The target is 2-amino-4-hydroxy-6-hydroxymethyldihydropteridine diphosphokinase, an enzyme of folate biosynthesis, from Pseudomonadota.

Target sequence: MKMISVYIGIGSNIDKRKNIQGSLNDLKSSFSEIKISPIYQSKPIGMIGDDFYNLVVKIKTSLGIEDLELKLREIEYRFGRKRNQPPHTSRTLDIDLLLFGDIISSEHNIPRDDITNYSFVLKPLCDIEPDLIHPVIGEKISTLWEKFDISTQPIKSIEADTFQNI

Starting binder, a nanobody (VHH): QVQLQESGGGLVQPGGSLRLSCAASGSITKMRELGWYRQPPGKQREWVATIDRYDDLYYADSVKGRFAISRDNAKNTVYLQMNDLKPEDTAVYYCNAIRMRRASWGQGTQVTVSS

The two are predicted to dock like this:
Amino acid sequence: MKMISVYIGIGSNIDKRKNIQGSLNDLKSSFSEIKISPIYQSKPIGMIGDDFYNLVVKIKTSLGIEDLELKLREIEYRFGRKRNQPPHTSRTLDIDLLLFGDIISSEHNIPRDDITNYSFVLKPLCDIEPDLIHPVIGEKISTLWEKFDISTQPIKSIEADTFQNI
Amino acid sequence: QVQLQESGGGLVQPGGSLRLSCAASGSITKMRELGWYRQPPGKQREWVATIDRYDDLYYADSVKGRFAISRDNAKNTVYLQMNDLKPEDTAVYYCNAIRMRRASWGQGTQVTVSS
């Protein structure tokens, strides 16, 4: 059975320690070989709310991409938007698939361009996979980070001591 | 960042219908949520409807059953079909798009429902 390395972005700006911890617990119970980046804080834009926490998680799985997306959607709903309730401008839990091995798919939006567009995705990915080659750009993640203009998107690392199992 | 432009507002009699359009300058398939809000005269902006990236639809109680949100990914356009309009639906209607921590907003289109 072939195991694929997968990279997932996680973000939250309401009850964010609780929602992030809960999602990490679910990921650990569902997948093996999980690796968790440092967590970064950044400000929302165009919406009212608390600062966001963002991180990147590496997992390995034998699931196909569609089944994985369904699993991630289930976790997102458990700690995020509840069924039959109106949405909120605050984001309780956002989970995005960033990379699925070296697959390039416009249908699934991977590699997700968030990797190169947002410091709060690129930096945590770089922290856990500096030598990973971006499947489209063909450069190391660390090289992409060195080129990123952080002054346009400041972020701040947070202390991880309030999170269990990190 | 995506720019949004609403159109389709106007003056309509009670019980009438309007269809609002929101044209995006780029792909809407990457948005986590697309939505409509409105600001009635002298009131704060209030939520109307949302379509999320899974095509789940959400409506404020005041419009449920009368309004329908939809999207056309090929045209990068979001729609709000408004039926059985009432005077209390009079407002400036705004579309928005949420991607990551950014919300983008249109400039608004006026809807006026009066006899």
């Amino acid at each position: 059975m072939k195991m694929i390395s997968v990279y997932i972005g996680i973000g939250s700006n309401i009850d964010k320690r609780k929602n992030i911890q809960g999602s990490l617990n679910d990921l650990k119970s569902s997948f093996s070989e999980i690796k968790i980046s440092p967590i970064y804080q950044s400000k929302p834009i165009g919406m009212i709310g608390d600062d966001f926490y963002n991180l990147v998680v590496k997992i390995k799985t034998s699931l196909g991409i569609e089944d994985l997306e369904l699993k991630l959607r289930e976790i997102e709903y458990r700690f995020g938007r509840k069924r039959n309730q109106p949405p909120h401008t605050s984001r309780t839990l956002d989970i995005d698939l960033l990379l699925f091995g070296d697959i390039i798919s416009s249908e699934h939006n991977i590699p997700r361009d968030d990797i190169t567009n947002y410091s709060f995705v690129l930096k945590p990915l770089c922290d856990i996979e500096p030598d990973l080659i971006h499947p489209v750009i063909g450069e190391k993640i660390s090289t992409l980070w060195e080129k990123f203009d952080i002054s346009t998107q400041p972020i701040k690392s947070i202390e991880a001591d309030t999170f269990q199992n990190i | 960042q995506v720019q949004l432009q609403e159109s389709g507002g106007g003056l309509v009699q009670p019980g009438g219908s309007l269809r609002l359009s929101c044209a995006a300058s780029g792909s809407i398939t990457k948005m986590r949520e697309l939505g409509w809000y409105r600001q009635p005269p002298g009131k704060q902006r209030e939520w109307v409807a949302t379509i999320d990236r899974y095509d789940d639809l959400y409506y404020a109680d005041s419009v449920k059953g009368r309004f329908a949100i939809s999207r056309d990914n090929a045209k990068n356009t979001v729609y709000l079909q408004m039926n059985d309009l009432k005077p209390e639906d009079t407002a400036v209607y705004y579309c928005n798009a949420i991607r990551m921590r950014r919300a983008s907003w249109g400039q608004g289109t006026q809807v006026t429902v009066s006899s």

Residues are numbered sequentially along each chain, without an antibody numbering scheme. All structures and binding effects here are computed, so experiments might tell a different story.

Much of the site is charged. The binder's CDR1 and CDR2 loops meet a region where the target's acidic Glu76, Asp94 and Asp96 mix with its basic Arg73, Arg81 and Arg91. CDR3 runs from the target's Asp113 and Asp114, past the rings of Tyr118, Phe120 and Phe52, to the segment from Ser42 to Met47. The nanobody framework also rests against the target's Pro86 and Pro87. Each variant is made from, and compared with, the best design so far, called the baseline.

The first edit is M100W, in CDR3, where the binder's Met100 lies against the target's Asp114, Tyr118 and Phe120. Predicted affinity increases, and this variant becomes the baseline. Trp100 keeps the aromatic neighbours, hydrogen bonds to Asp114, and reaches the target's Gly9, Ile10, Gly11, Asp94 and Asp96. Elsewhere, binder Thr29 gains a hydrogen bond to target Asn109, and binder Arg101 settles against target Ile45. The broad indole probably fills space that methionine leaves open, while its NH suits the acidic surroundings.

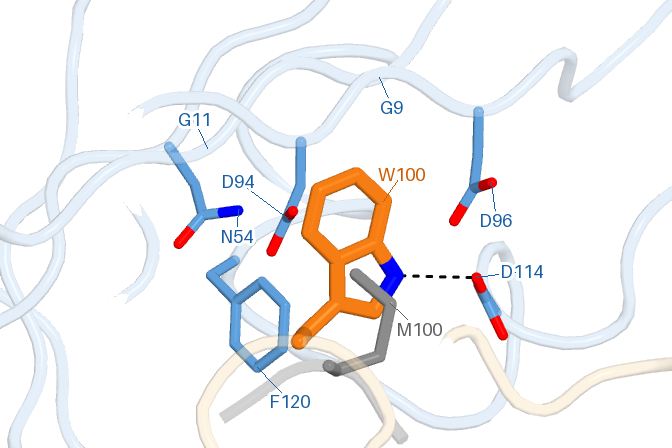
M100W, with the old side chain in gray, the new one in orange, and target residues including Gly9, Asp96, Asp114 and Phe120 in blue. In every panel, a dashed line is a polar contact in that particular model; the text counts only contacts that most of the models share.

R32T changes a CDR1 arginine that forms salt bridges with the target's Glu76, Asp94 and Asp96, while sitting close to the like charge of its Arg91. Predicted affinity decreases sharply. Thr32 only grazes Arg91 and Asp94. Threonine seems too short to engage the acidic cluster, and any relief from charge repulsion fails to compensate.

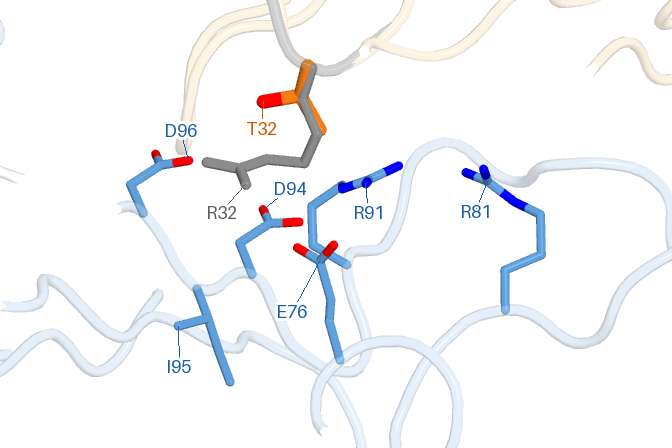
R32T beside the target's Glu76, Arg91, Asp94 and Asp96.

In CDR3, A103N replaces an alanine that shares a main-chain hydrogen bond with the target's Ile45 and nestles against its Gly46 and Met47. The result is a large decrease in predicted affinity. Asn103 retains only the Met47 contact, and the binder's framework Trp105 loses its hydrogen bond to the Gly46 backbone. A larger side chain probably disturbs the close approach of the two chains.

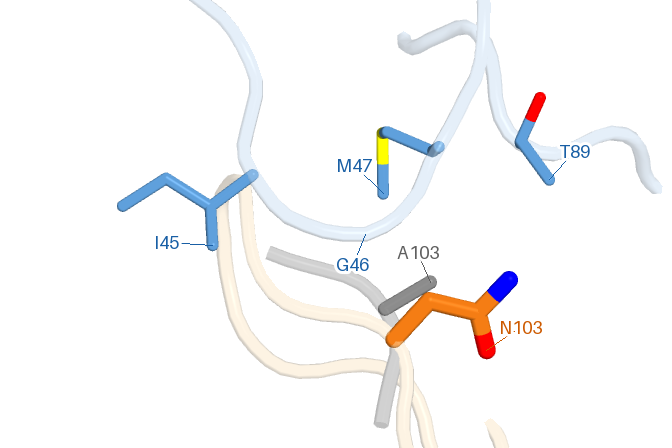
A103N with the target's Ile45, Gly46 and Met47.

The binder's Lys30, edited in K30Q, forms a salt bridge with the target's Asp113, leans on that residue and Asn109, and hydrogen bonds through its backbone to Arg112. Predicted affinity decreases. Gln30 preserves the Asn109 and Arg112 contacts but offers Asp113 only a neutral hydrogen bond, which suggests that the positive charge is useful here.

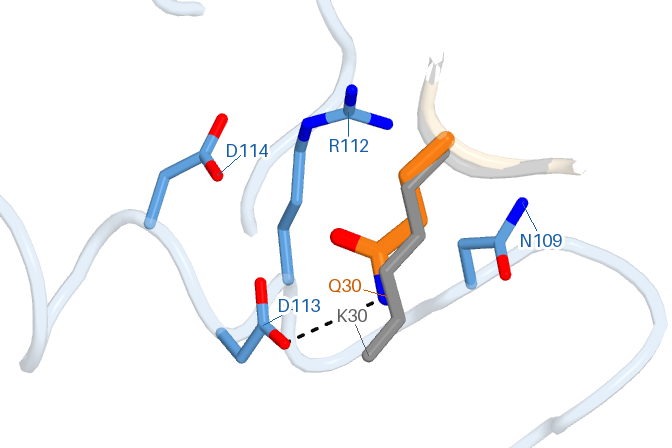
K30Q near the target's Asn109, Arg112 and Asp113.

D52T alters a CDR2 aspartate that pairs with the target's Arg81 in a salt bridge. Predicted affinity is essentially unchanged, and the baseline keeps Asp52. Thr52 makes no persistent contact with the target, so the bridge appears to contribute little. An ion pair can cost about as much in lost hydration as it returns in attraction.

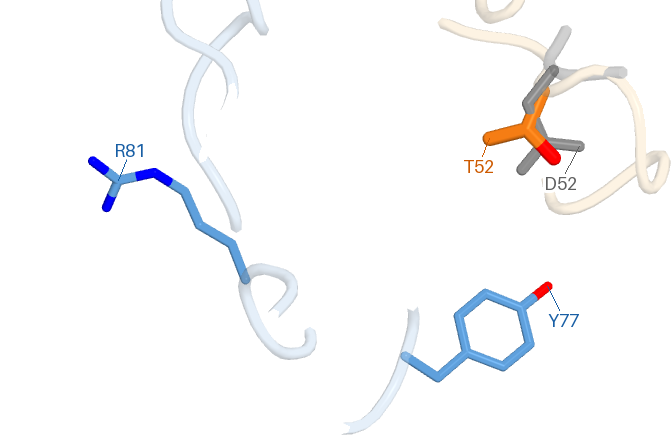
D52T with the target's Tyr77 and Arg81.

W100Y exchanges one aromatic residue for another. The binder's Trp100 hydrogen bonds to the target's Asp114 and touches Gly9 through Gly11, Asp94, Asp96, Tyr118 and Phe120. With tyrosine, predicted affinity decreases steeply. Tyr100 hydrogen bonds to Asp96 and Asp114 and still meets the target's rings, but it loses Asp94 and the glycine-containing strand. The bond from binder Thr29 to target Asn109 also disappears. The indole's size and shape seem to matter more than added hydrogen bonding.

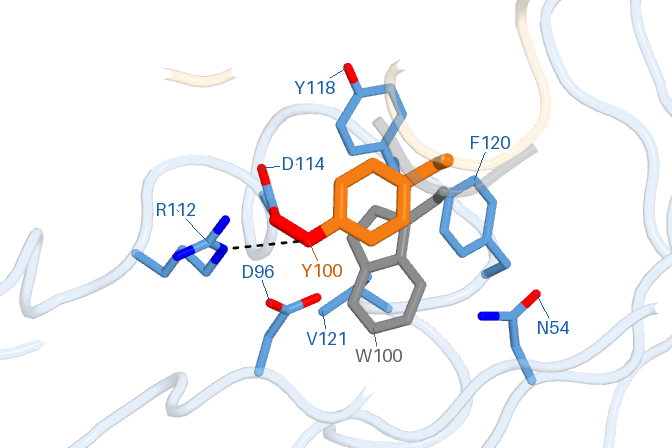
W100Y among the target's Asp96, Asp114, Tyr118 and Phe120.

R99T edits the neighbouring binder residue, an arginine that forms salt bridges with the target's Asp113 and Asp114, rests on Tyr118, and lies near the positive Arg112. A large decrease in predicted affinity follows. Thr99 makes only a hydrogen bond to Tyr118. In the rest of the binder, Trp100 gains a hydrogen bond to target Asp96, Thr29 loses its bond to target Asn109, and Arg32 now lies near target Arg112. The likeliest cost is the loss of a long, positive partner for the adjacent aspartates.

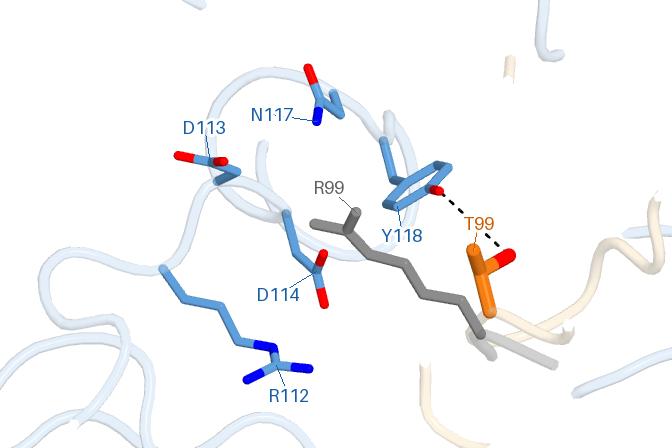
R99T beside the target's Arg112, Asp113, Asp114 and Tyr118.

A103V places a branched, nonpolar side chain where the binder's alanine touches the target's Gly46 and Met47 and bonds to the Ile45 backbone. Predicted affinity decreases greatly. Val103 holds the backbone bond and the Met47 contact but no longer sits against Gly46. The visible change is modest for such a loss, though it fits a position with little spare room.

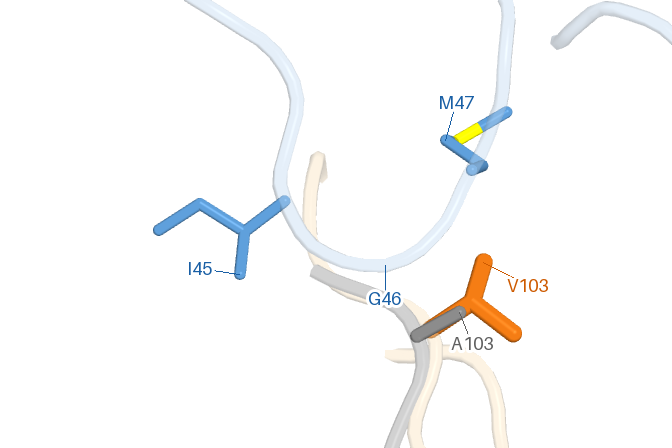
A103V against the target's Ile45, Gly46 and Met47.

In CDR2, Y54Q replaces a tyrosine that lies against the target's Arg73 and hydrogen bonds to its Glu76. This variant shows a large decrease in predicted affinity. Gln54 merely brushes Arg73, Glu76 and Tyr77. The binder's Arg53 ends up near the like-charged Arg73, and its Lys30 loses packing against target Asp113. Glutamine can form hydrogen bonds, but it probably lacks the flat, rigid surface that seats tyrosine here.

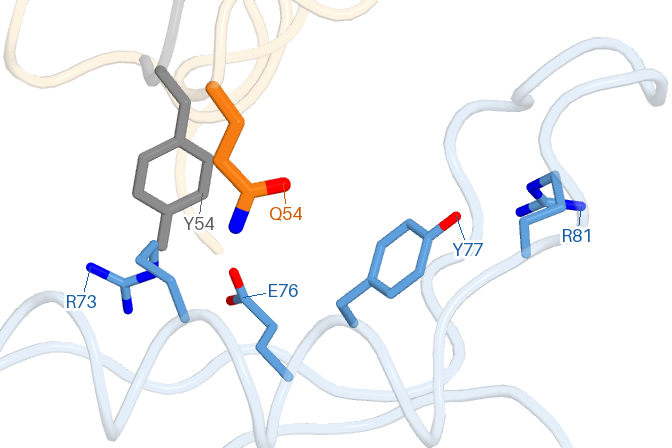
Y54Q with the target's Arg73, Glu76 and Tyr77.

Y58W enlarges a CDR2 ring that rests on the target's loop residues Arg83, Gln85 and Pro87. Predicted affinity stays about level, so the edit is not carried forward. Trp58 keeps only the Arg83 contact, while binder Ile98 picks up one with target Thr89. The exact fit against this loop may matter little, or the changes may offset each other.

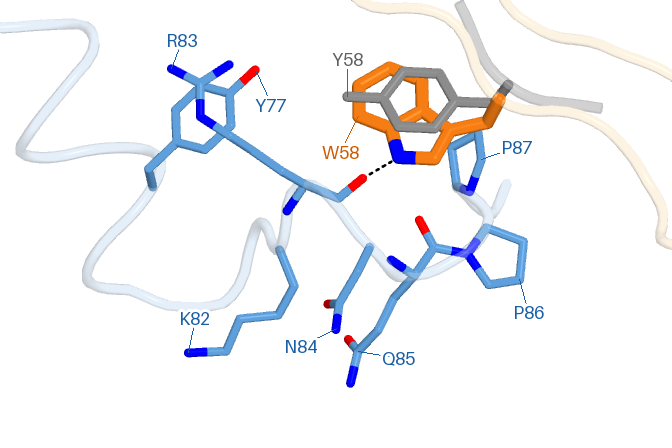
Y58W along the target loop containing Arg83, Gln85 and Pro87.

Y54L puts an aliphatic side chain in place of the binder's tyrosine, with its packing against target Arg73 and hydrogen bond to target Glu76. Predicted affinity decreases sharply. Leu54 still touches Arg73 but cannot bond to Glu76. A new salt bridge from binder Asp52 to Arg73 and a hydrogen bond from binder Tyr58 to target Tyr77 do not make up the difference. Nonpolar contact alone appears insufficient.

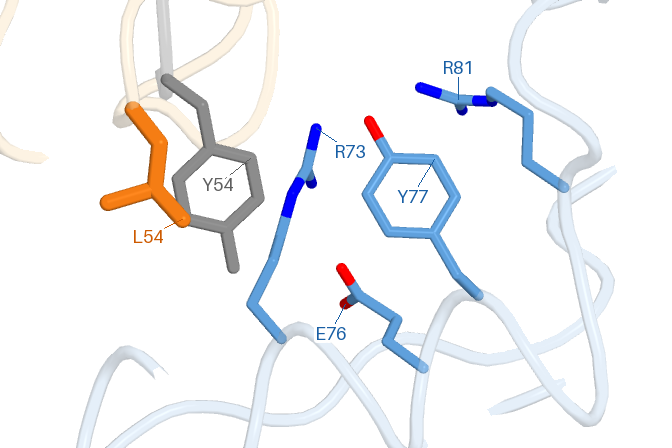
Y54L near the target's Arg73, Glu76 and Tyr77.

R32E reverses the charge of the binder residue that bridges to the target's Glu76, Asp94 and Asp96 and lies near its Arg91. The decrease in predicted affinity is large. No reliable bound arrangement emerges, so the contacts of Glu32 cannot be described. Repulsion between the new carboxylate and the acidic cluster is a plausible cause.

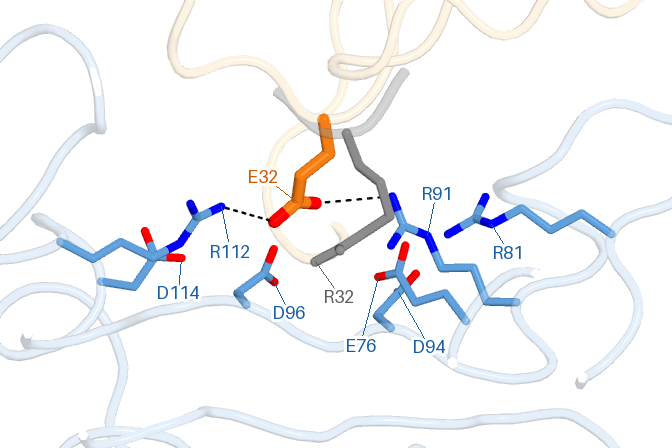
R32E with the target's Glu76, Arg91, Asp94 and Asp96.

Y54R introduces a positive charge where the binder's tyrosine contacts both Arg73 and Glu76 of the target. Predicted affinity decreases, though less than with glutamine or leucine. Arg54 lies against target Tyr77 and forms no salt bridge with Glu76. Binder Arg32 also loses its bridge to target Asp96, and binder Asp56 its hydrogen bond to Tyr77. The flat guanidinium group may replace some of the ring's packing, but its charge probably sits poorly near Arg73.

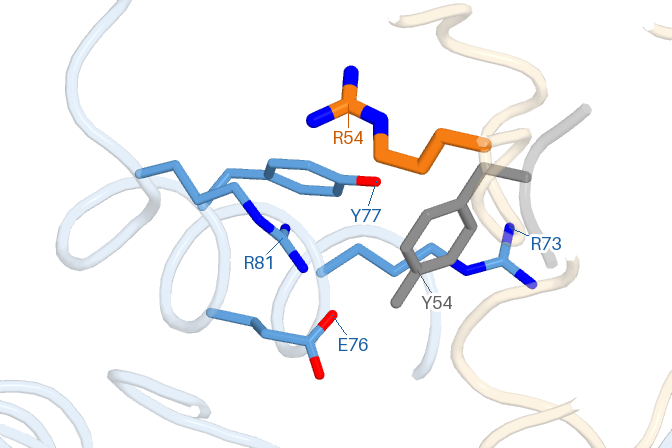
Y54R beside the target's Arg73, Glu76 and Tyr77.

R32Y substitutes a neutral ring for the binder arginine that pairs with the target's Glu76, Asp94 and Asp96 next to Arg91. Here predicted affinity increases, and the baseline becomes R32Y/M100W. Tyr32 lies against Asp94 and Asp96 and hydrogen bonds to the latter, while binder Ile98 gains contact with target Arg91. Salt bridges from this position thus prove dispensable. Tyrosine probably supplies the reach and the hydrogen bond donor that the cluster needs, without bringing a positive charge close to Arg91.

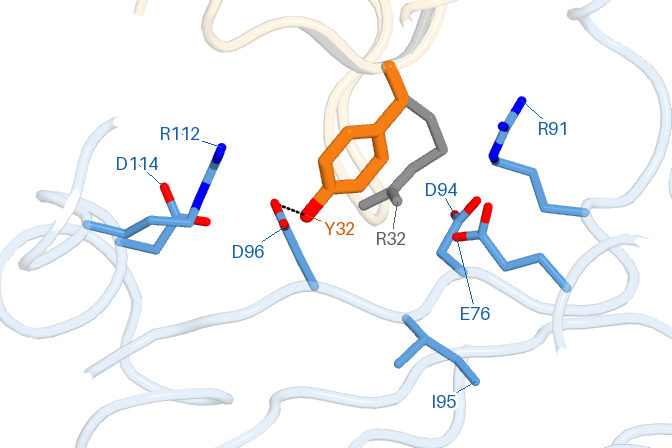
R32Y among the target's Glu76, Arg91, Asp94 and Asp96.

A103S adds a hydroxyl to the binder alanine that bonds to the target's Ile45 backbone and touches Gly46 and Met47. Against the new baseline, predicted affinity decreases steeply. Ser103 keeps all of these contacts and adds a hydrogen bond to the Gly46 backbone. Over in CDR2, Asp56 loses its bond to target Tyr77, and Tyr58 its contact with target Arg83. The local contacts do not explain the result, although burying a hydroxyl in a snug space may be costly.

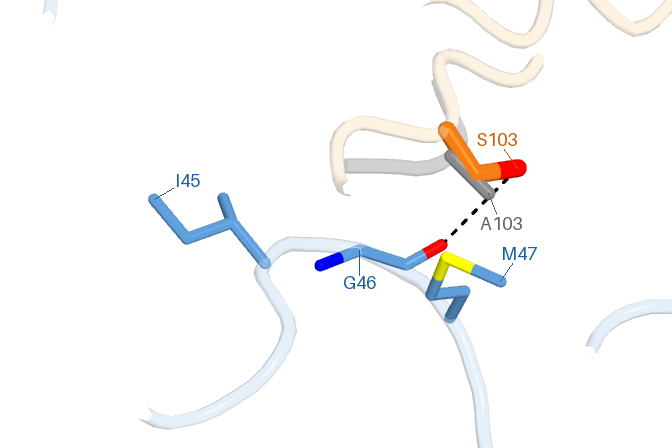
A103S next to the target's Ile45, Gly46 and Met47.

I98T makes a CDR3 side chain smaller and more polar at the point where it rests on the target's Arg91. The edit brings a large decrease in predicted affinity. The modelled complex is too uncertain to assign contacts to Thr98. Isoleucine may provide useful nonpolar packing or support the shape of CDR3, but neither explanation can be confirmed.

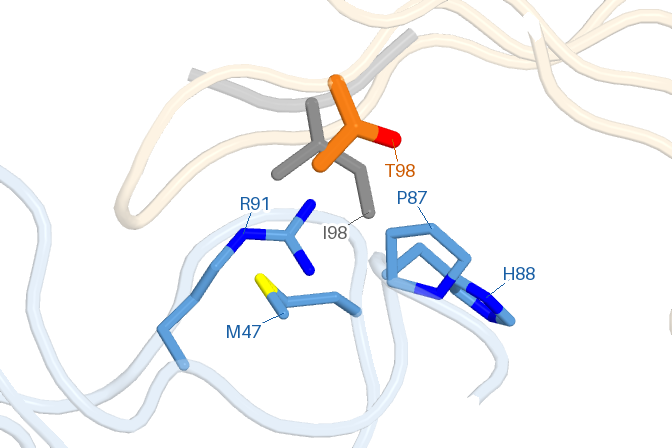
I98T with the target's Met47, Pro87, His88 and Arg91.

R101N shortens a CDR3 residue that touches the target's Ser42, Ile45, Phe52 and Phe120, hydrogen bonds to the Lys43 backbone, and pairs main chain to main chain with Ile45. Predicted affinity increases, and the edit joins the baseline. Asn101 preserves those hydrogen bonds and the phenylalanine contacts, and it also bonds to Ser42. Binder Arg102 gains contact with target Tyr118, while binder Asp56 loses its salt bridge to target Arg73. Arg101 has no salt bridge to give up, so a compact amide may satisfy the same polar groups with less flexibility and no charge to desolvate.

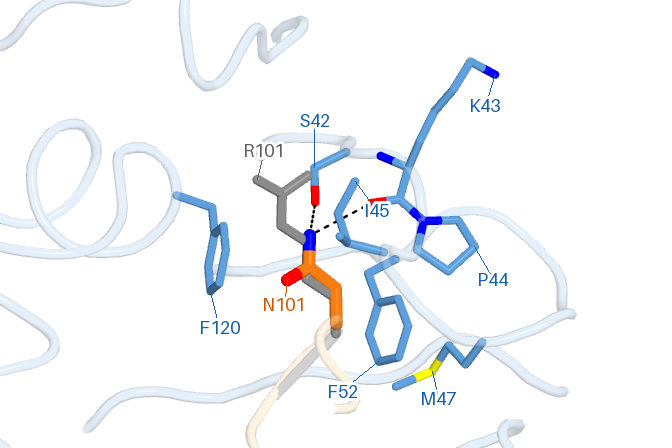
R101N among the target's Ser42, Lys43, Ile45, Phe52 and Phe120.

Y32I replaces the binder tyrosine that lies against the target's Asp94 and hydrogen bonds to Asp96. Predicted affinity decreases greatly. Ile32 makes only glancing contact with these aspartates and Arg91. Binder Asp56 regains its bridge to target Arg73, but binder Arg99 loses its packing against target Asp114 and its hydrogen bond to Tyr118. Like threonine, isoleucine is probably too short, and its side chain has no donor to offer a carboxylate.

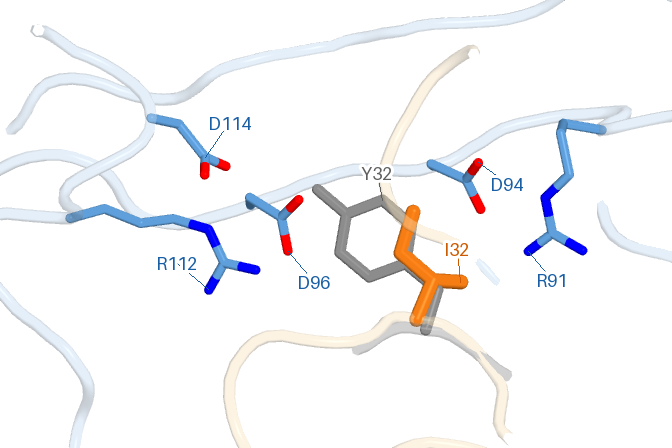
Y32I beside the target's Arg91, Asp94 and Asp96.

The best design overall is R32Y/M100W/R101N. Its predicted affinity is far higher than that of the starting nanobody, and its interface is modelled with confidence.

Final sequence: QVQLQESGGGLVQPGGSLRLSCAASGSITKMYELGWYRQPPGKQREWVATIDRYDDLYYADSVKGRFAISRDNAKNTVYLQMNDLKPEDTAVYYCNAIRWNRASWGQGTQVTVSS

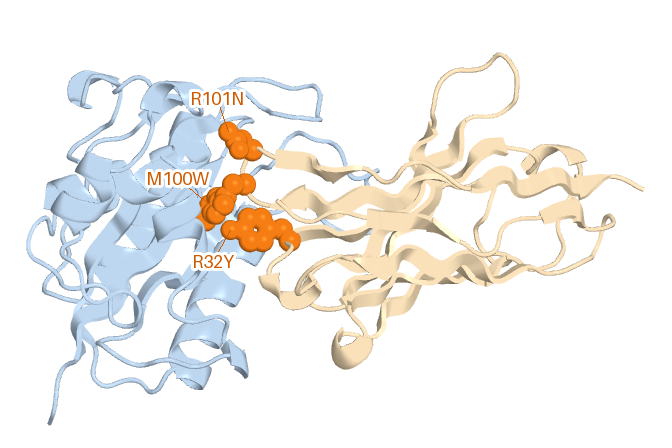
The whole final complex, with the target in pale blue, the binder in pale orange, and the side chains changed by R32Y/M100W/R101N as orange spheres.

The predictions favor a binder whose CDR3 fits this target closely. Position 100 does best with tryptophan, which spans from the target's Gly9 to Gly11 strand to its Tyr118 and Phe120. Position 101 prefers a compact amide that bonds to target Ser42 and the nearby backbone. The binder's Arg99 supplies positive charge to target Asp113 and Asp114, and its Ile98 supplies a nonpolar surface to target Arg91. Position 103 is best left as alanine, close against the target's Ile45 to Met47.

In the other loops, the predictions favor tyrosine at binder positions 32 and 54. Both face mixed charges, where a neutral ring can pack while its hydroxyl bonds to a carboxylate, the target's Asp96 and Glu76 respectively. Lysine is preferred to glutamine at position 30, opposite target Asp113, whereas positions 52 and 58 each tolerate the one substitution tried. The changes to avoid, for predicted affinity, are short or acidic side chains at 32, loss of the tyrosine at 54, removal of the positive charge at 30 or 99, a small polar residue at 98, a smaller ring at 100, and even modest enlargement at 103.